User: The target is nicotinamidase from a Spirochaetales bacterium.

Target sequence: MKAIGTTLIVVDMQYDFLEGGALAVAGATIEMAQKIERLSTLFDQVILTADDHPEDHISFETFAAHCVQNTEGAKLAITSRATVLYKGRNRETEEFSAFAQGRRINFIEGNDVYVCGVAGDYCVRQTIEDILQYAPEKRVFAIVDMIRSIDGLSYIDRDPFSGKVRFVTSEQVQKRIAFRQEE

Starting binder sequence: MTKEEEYKLRYKIYSAIGDMLGAEIGRLFAEYKAAGEKDEDIAMRIETLREILIYVDALDEENLNLAFQ

Structure prediction before any mutation:
Amino acid sequence: MKAIGTTLIVVDMQYDFLEGGALAVAGATIEMAQKIERLSTLFDQVILTADDHPEDHISFETFAAHCVQNTEGAKLAITSRATVLYKGRNRETEEFSAFAQGRRINFIEGNDVYVCGVAGDYCVRQTIEDILQYAPEKRVFAIVDMIRSIDGLSYIDRDPFSGKVRFVTSEQVQKRIAFRQEE
Amino acid sequence: MTKEEEYKLRYKIYSAIGDMLGAEIGRLFAEYKAAGEKDEDIAMRIETLREILIYVDALDEENLNLAFQ
């Protein structure tokens, strides 16, 4: 039997989404990115997702221009060696999730999938929804103290997943992984 | 058996049950895709197993909270 693996998916931790950026999410800070980077060392696999928009991307009809290709704002604040899945490159397509239509779902190797990043009410939510739809065999955990939403609400306050996602803190993640390593 | 040994044993048991449920869900999902993603009986079976997994997750969470108090 193959060993049970863990995957961390870090959604869109890019400078334009952090405080001071073009589309800043309240409470999403460089300090938060540093905490996520330290937390990421506990996981067997780390996947980063990142918006990489052309200048005239359709999303700019709804949101301030952000994460434009080859700009400082589009750079990831997490620089650990990890797979990066770029999204939102098609001018005419809104692509909140790197796993739209299940196309890249097989990149996720772990049976236990942990998700963090920004924004909880957009890209994080759609990322989780796509995992639930296209890899229903996986156990999904949202690291709620490492997720920030544009509306300022936590998933604990309003669960959009009908109980299908386990909500954990980064401290609880550390404790759970410690038990796993005692095998 | 110490309490720490008991908590670790429970963690292993809940993890194993979760792994078994995940494996069966994955098998059913492959069957669901092969049937064109339209077989409502398979979809219902997947959903039922996921509901059972919610109970297993609750037991695992309770055990973890006790272990680290």

All structures and effects on binding here are computational predictions, not measurements.

What do the binder mutations E61Y and L64E do to affinity?

Reply: They sharply lower predicted affinity. In the starting design, our first template, Leu64 rests against target Arg176 and Glu61 grazes target Arg166. The mutant has no reliable pose, so lost hydrophobic packing and lost charge are only possible causes.

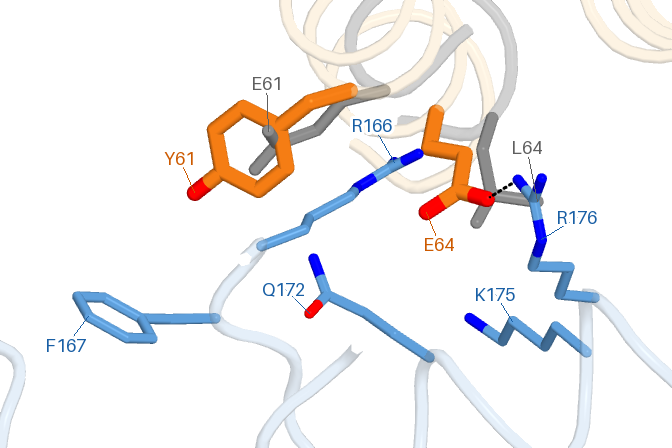
L64E and E61Y near target Arg166 and Arg176, with old side chains gray, new ones orange and target residues blue. Here and below, any dashes link polar atoms that lie close in one sampled model; the description keeps to bonds found in a majority of the models.

User: Do D19Q, I46T and D60E damage binding?

Reply: They do; predicted binding suffers. Gln19 loses the salt bridge to target Arg139, and the smaller Thr46 hardly reaches target Pro136. Glu60 pairs with Arg139 instead of target Arg166 and Arg176. New salt bridges from binder Asp57 and Glu61 apparently fail to compensate.

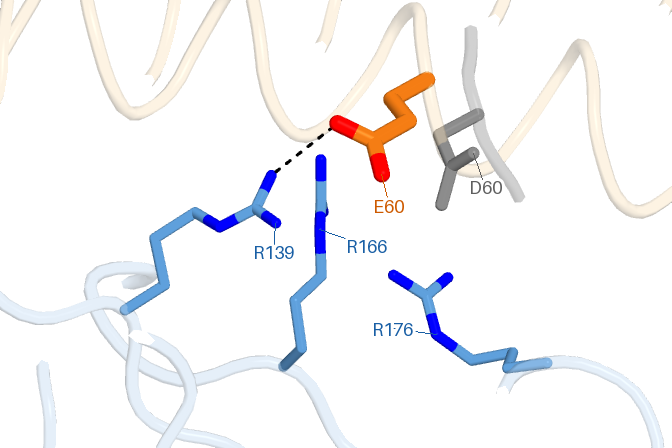
D60E with target Arg139, Arg166 and Arg176.

User: Is the D60E, L64F mutant tighter or looser than the template?

Reply: Tighter, by prediction, so it becomes the template. Glu60, longer than aspartate, keeps target Arg166 and Arg176 and adds Arg139, which binder Asp57 now pairs with too. Phe64 extends leucine's packing on Arg176 to target Lys175 and Phe179. Broader charge pairing and a larger hydrophobic surface may both help.

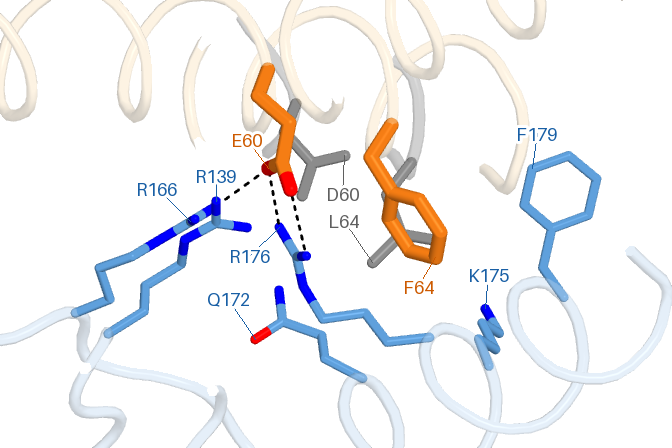
L64F and D60E with target Arg139, Arg166, Lys175, Arg176 and Phe179.

User: Summarise the binding consequence of S15E and G22V.

Reply: Greatly reduced binding is predicted. Val22 fits against target Asn111, Glu137 and Arg139, where glycine offered little. Glu15 forms no salt bridge, and binder Asp57 loses its own to target Arg139 and Arg166. Either mutation could be disturbing that network.

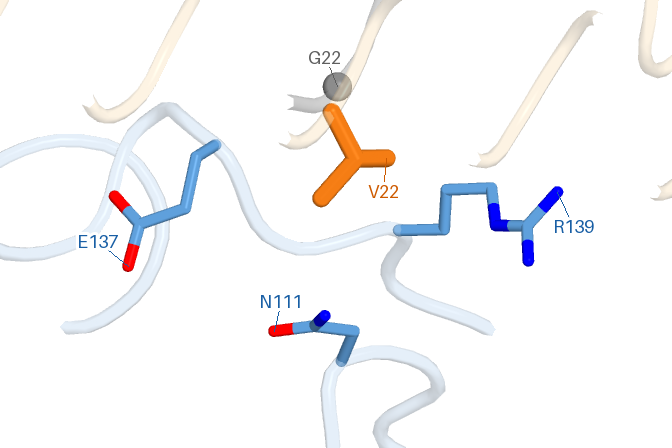
G22V with target Asn111, Glu137 and Arg139.

User: What do S15E, G22V and D57S together do to affinity?

Reply: Predicted affinity falls steeply. Ser57 removes the charge that pairs with target Arg139 and Arg166, but the model cannot place this mutant with confidence, so no new contacts explain the result.

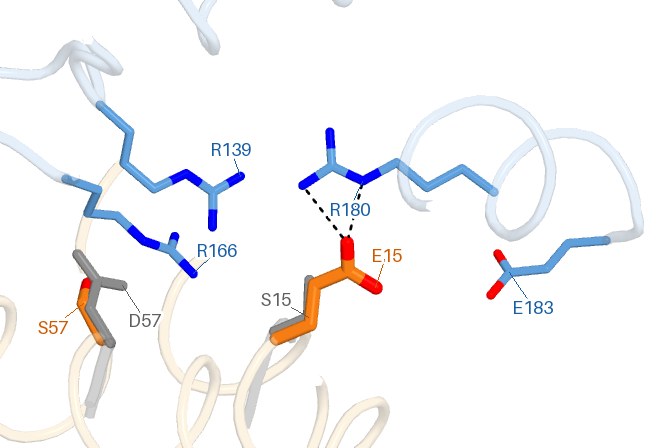
D57S and S15E near target Arg139, Arg166, Arg180 and Glu183.

User: Assess whether D19M and I25L damage binding.

Reply: They do, badly, in the prediction, and no dependable pose emerges. Methionine cannot reproduce Asp19's salt bridge to target Arg139, while leucine reshapes a side chain lying against target Pro136 and Glu137. Either could matter.

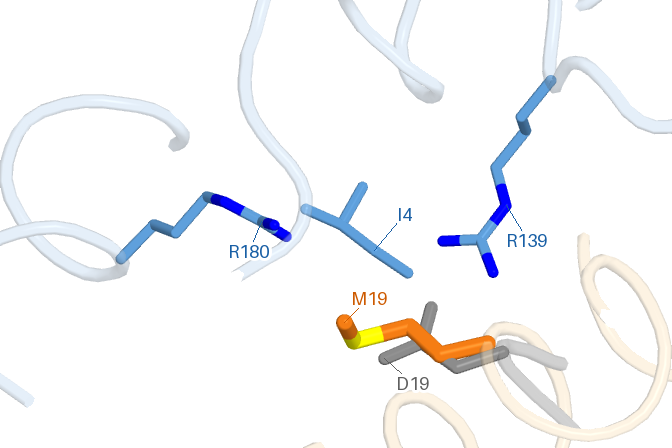
D19M, laid onto the template's pose, with target Ile4, Arg139 and Arg180.

User: Do G18S, R50K and F64L make a tighter or a looser binder?

Reply: A looser one, as modelled. Ser18 gains a hydrogen bond to target Arg139, but binder Asp57 loses its salt bridge there. Lys50 bonds to the backbone of target Leu132, abandoning arginine's hydrogen bond and packing at Pro136. Leu64 falls short of target Lys175.

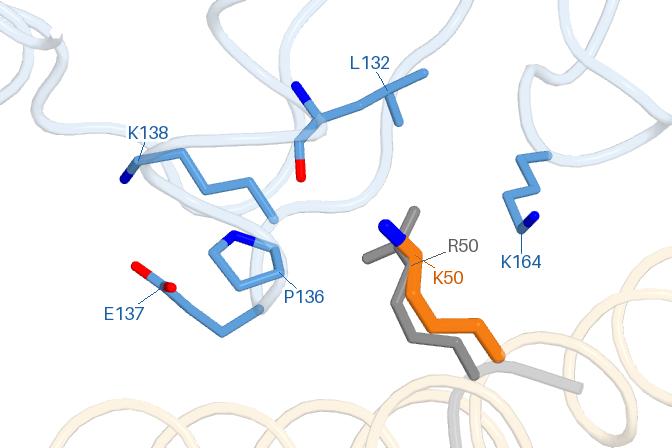
R50K with target Leu132, Pro136 and Lys164.

User: What is the consequence of G22R, I54Y and E60L?

Reply: Much weaker predicted binding. Leu60 gives up salt bridges to target Arg139, Arg166 and Arg176. Arg22 puts a positive charge beside Arg139, which also loses binder Asp19 and Asp57 as partners. Tyr54 meets target Gly163 as isoleucine does, so the charge changes look likelier causes.

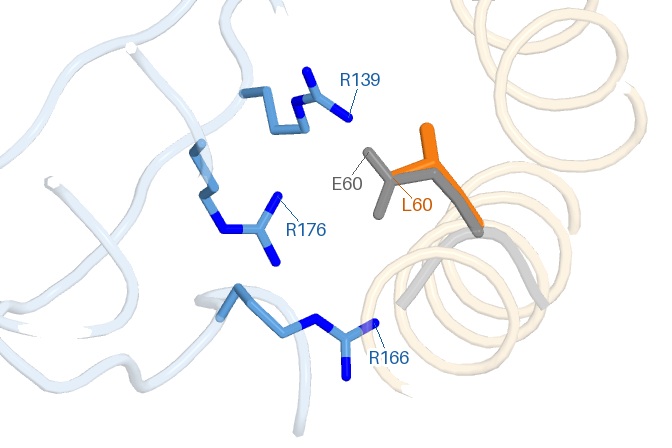
E60L with target Arg139, Arg166 and Arg176.

User: Tell me what E47R and D57N do to affinity.

Reply: They lower it, according to the model. Arg47 reverses the charge that pairs with target Lys164 and finds no lasting contact. Neutral Asn57 still leans on target Arg166 but forms no salt bridges, and binder Glu60 lets go of target Arg139.

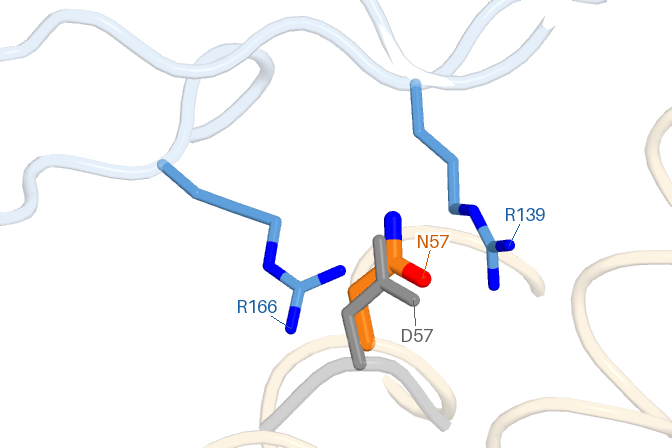
D57N with target Arg139 and Arg166.

User: Do L59Q and F64L harm binding?

Reply: They do; computed binding weakens. Neither leucine nor glutamine at 59 steadily touches the target. Leu64 keeps target Arg176 and Phe179 but again misses Lys175. This suggests the larger ring fits better, though Gln59 could affect the binder's own helix.

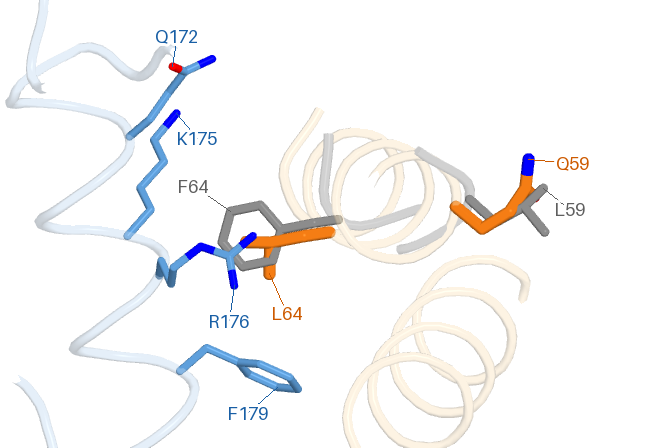
F64L and L59Q with target Lys175, Arg176 and Phe179.

User: Is the E47Q, E61V mutant tighter or looser?

Reply: Far looser, by prediction, with no trustworthy pose. It removes two acids that pair with target Lys164 and Arg166, respectively. Valine also suits a helix less well than glutamate, another possible cost.

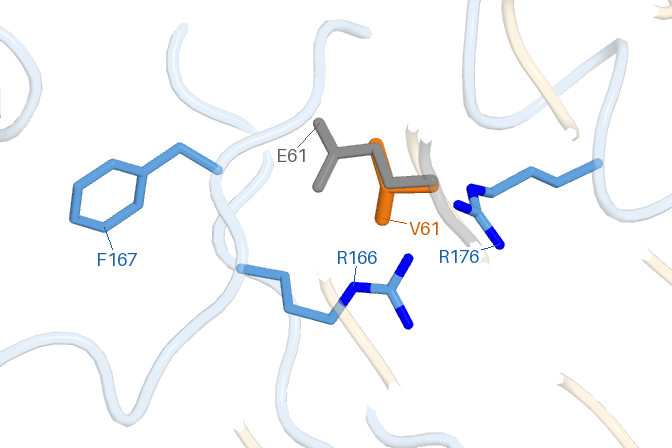
E61V, laid onto the template's pose, with target Arg166, Phe167 and Arg176.

User: Summarise what G26D and R50K mean for binding.

Reply: A large predicted loss, with placement again uncertain. Gly26 sits by target Glu137, so aspartate there might be repelled or crowded. Lysine also lacks the guanidinium group of Arg50, a residue that hydrogen-bonds to target Pro136's backbone.

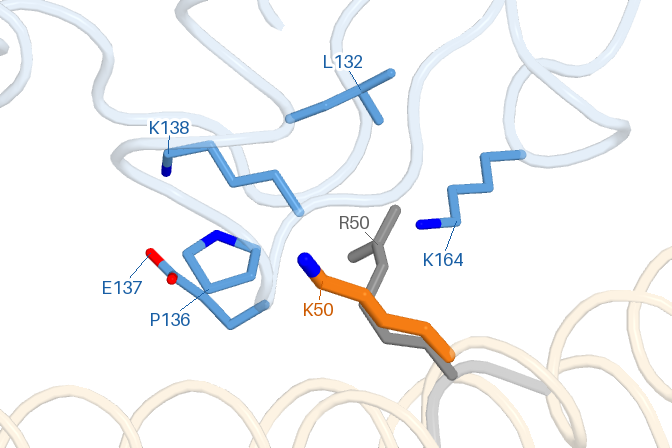
R50K, laid onto the template's pose, with target Leu132, Pro136 and Glu137.

User: How do A35K and E61D affect affinity?

Reply: They raise predicted affinity, making this the template. Asp61 pairs with both target Arg166 and Arg176, whereas glutamate engages only Arg166. Binder Phe64 adds target Gln172, although binder Arg50 loses its hydrogen bond. Position 35 makes no steady target contact either way, so the shorter acid is the likelier contributor.

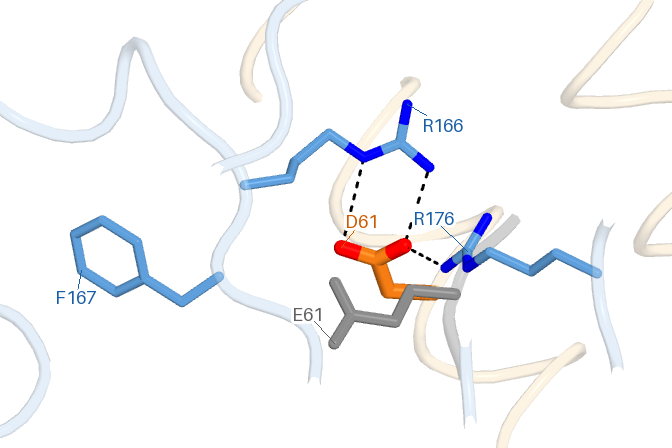
E61D with target Arg166, Phe167 and Arg176.

User: Do F29L and E47L damage binding?

Reply: They do; predicted binding suffers heavily. Leu29 keeps target Pro136 but loses Tyr134, which the aromatic ring reaches. Leu47 forfeits the salt bridge to target Lys164, and binder Asp57 and Glu60 each lose an arginine partner.

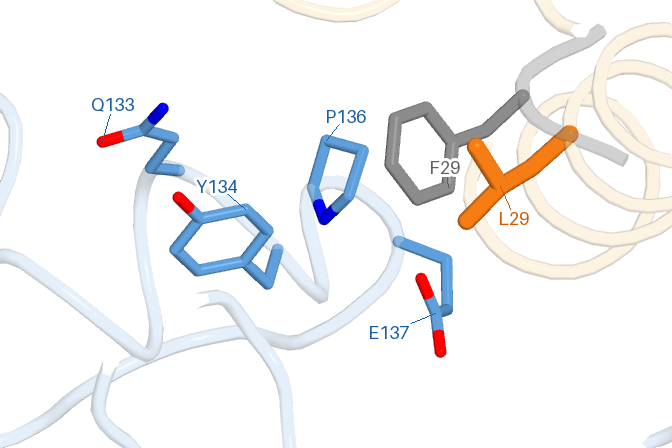
F29L with target Tyr134 and Pro136.

User: Against the template, is G26E with E60Q tighter or looser?

Reply: Much looser, as computed. Glu26 presses a negative charge against target Glu137. Gln60, similar to glutamate in size but neutral, trades three salt bridges for a hydrogen bond to target Arg166. Both changes plausibly worsen the charge match.

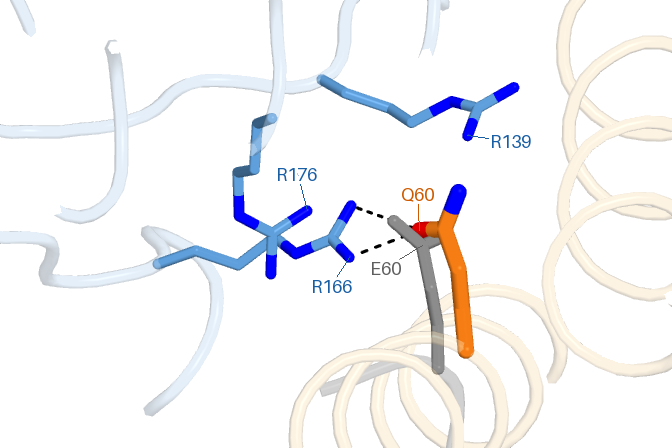
E60Q with target Arg139, Arg166 and Arg176.

User: What is the binding consequence of F29I, R50Y and D61E?

Reply: Strongly reduced binding is expected. Ile29, like leucine, misses target Tyr134, and Glu61 loses target Arg176. Tyr50 lies against target Pro136, but binder Ile25 slips off that proline. The losses at 29 and 61 echo earlier comparisons, without isolating a cause.

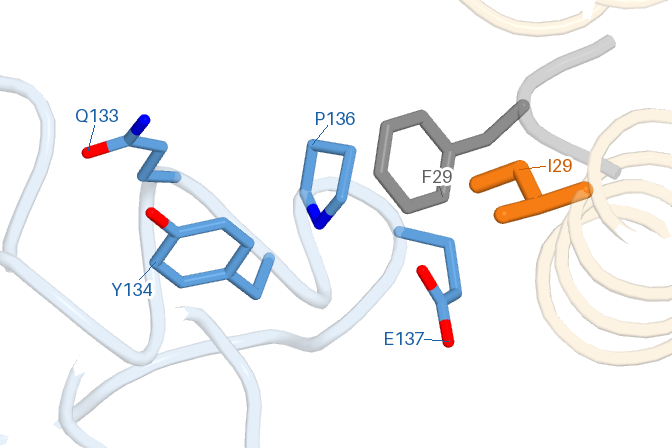
F29I with target Tyr134 and Pro136.

User: What do G22V, Y55E and D57S do to affinity?

Reply: They raise predicted affinity, and the mutant becomes the template. Val22 adds packing on target Asn111 and Arg139. Ser57 replaces two salt bridges with a hydrogen bond to target Arg166, while position 55 still has no steady target contact. Binder Arg50 regains target Pro136's backbone, though binder Glu47 and Glu60 each lose a salt bridge.

G22V and D57S fare poorly alongside S15E on the earlier template. That casts suspicion on Glu15, but Glu55 and the changed template could also explain the difference.

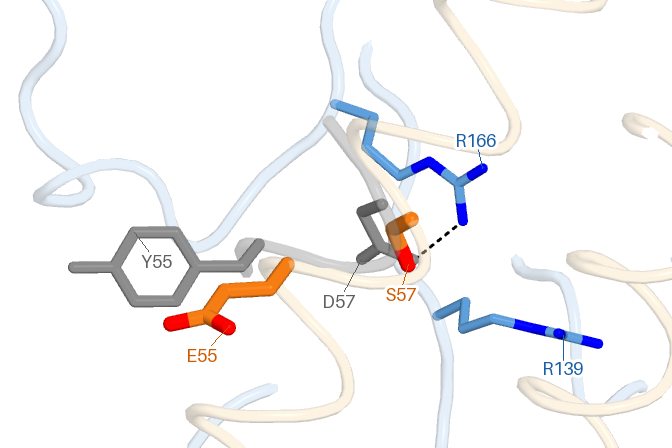
D57S and Y55E with target Arg139 and Arg166.

User: Assess whether I54L, D61Y and F68L damage binding.

Reply: They do, severely, in the model, and the binder docks differently. Tyr61 leaves target Arg166 and Arg176 for Phe107 and Glu109, and Leu54 moves to target Gly102. Leu68 loses phenylalanine's contacts with target Lys175 and Phe179. Removing two anchors may be what releases the original pose.

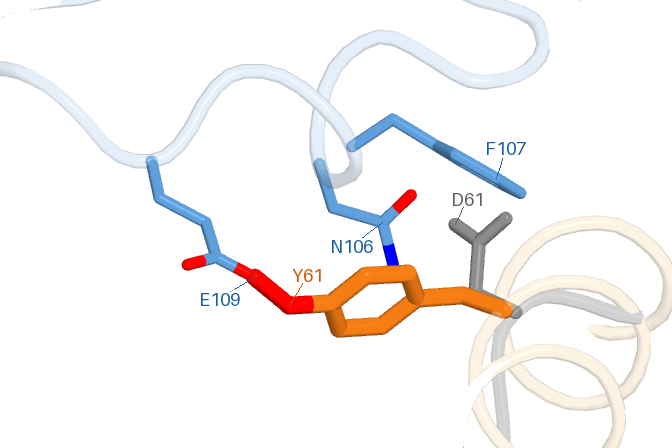
D61Y, with the old binder laid onto the new pose, near target Asn106, Phe107 and Glu109.

User: Which design is best overall, and what does this target want?

Reply: The best carries G22V, A35K, Y55E, D57S, D60E, E61D and L64F. It has a confidently modelled interface and is predicted to bind far better than the start.

Final sequence: MTKEEEYKLRYKIYSAIGDMLVAEIGRLFAEYKAKGEKDEDIAMRIETLREILIEVSALEDENFNLAFQ

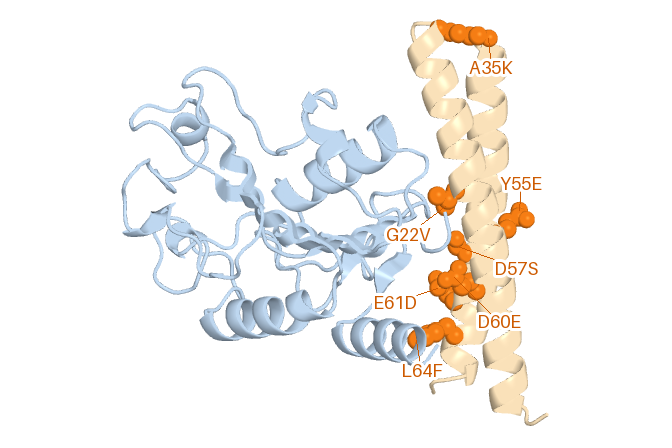
The final complex, with the target pale blue, the binder pale orange and side chains that differ from the start as orange spheres.

The predictions favor acids facing the target's arginines: binder Asp19 at Arg139, and Glu60 and Asp61 at Arg166 and Arg176. Not every salt bridge is needed, since the best design has serine at 57 and lacks the pairing of binder Glu47 with target Lys164.

They also favor hydrophobic packing around those charges. Binder Phe29 covers target Tyr134 and Pro136, with binder Ile25, Ile46 and Arg50 also on that proline. Binder Val22 and Leu53 lie against target Arg139. Binder Phe64 meets target Lys175 and Arg176, while binder Tyr11 and Phe68 rest on target Phe179.

They disfavor neutral replacements at binder positions 19, 60 and 61, smaller side chains at 29 and 64, acids at 15 and 26, and arginine at 22. Every mutant combines mutations, so these preferences for single positions remain inferences.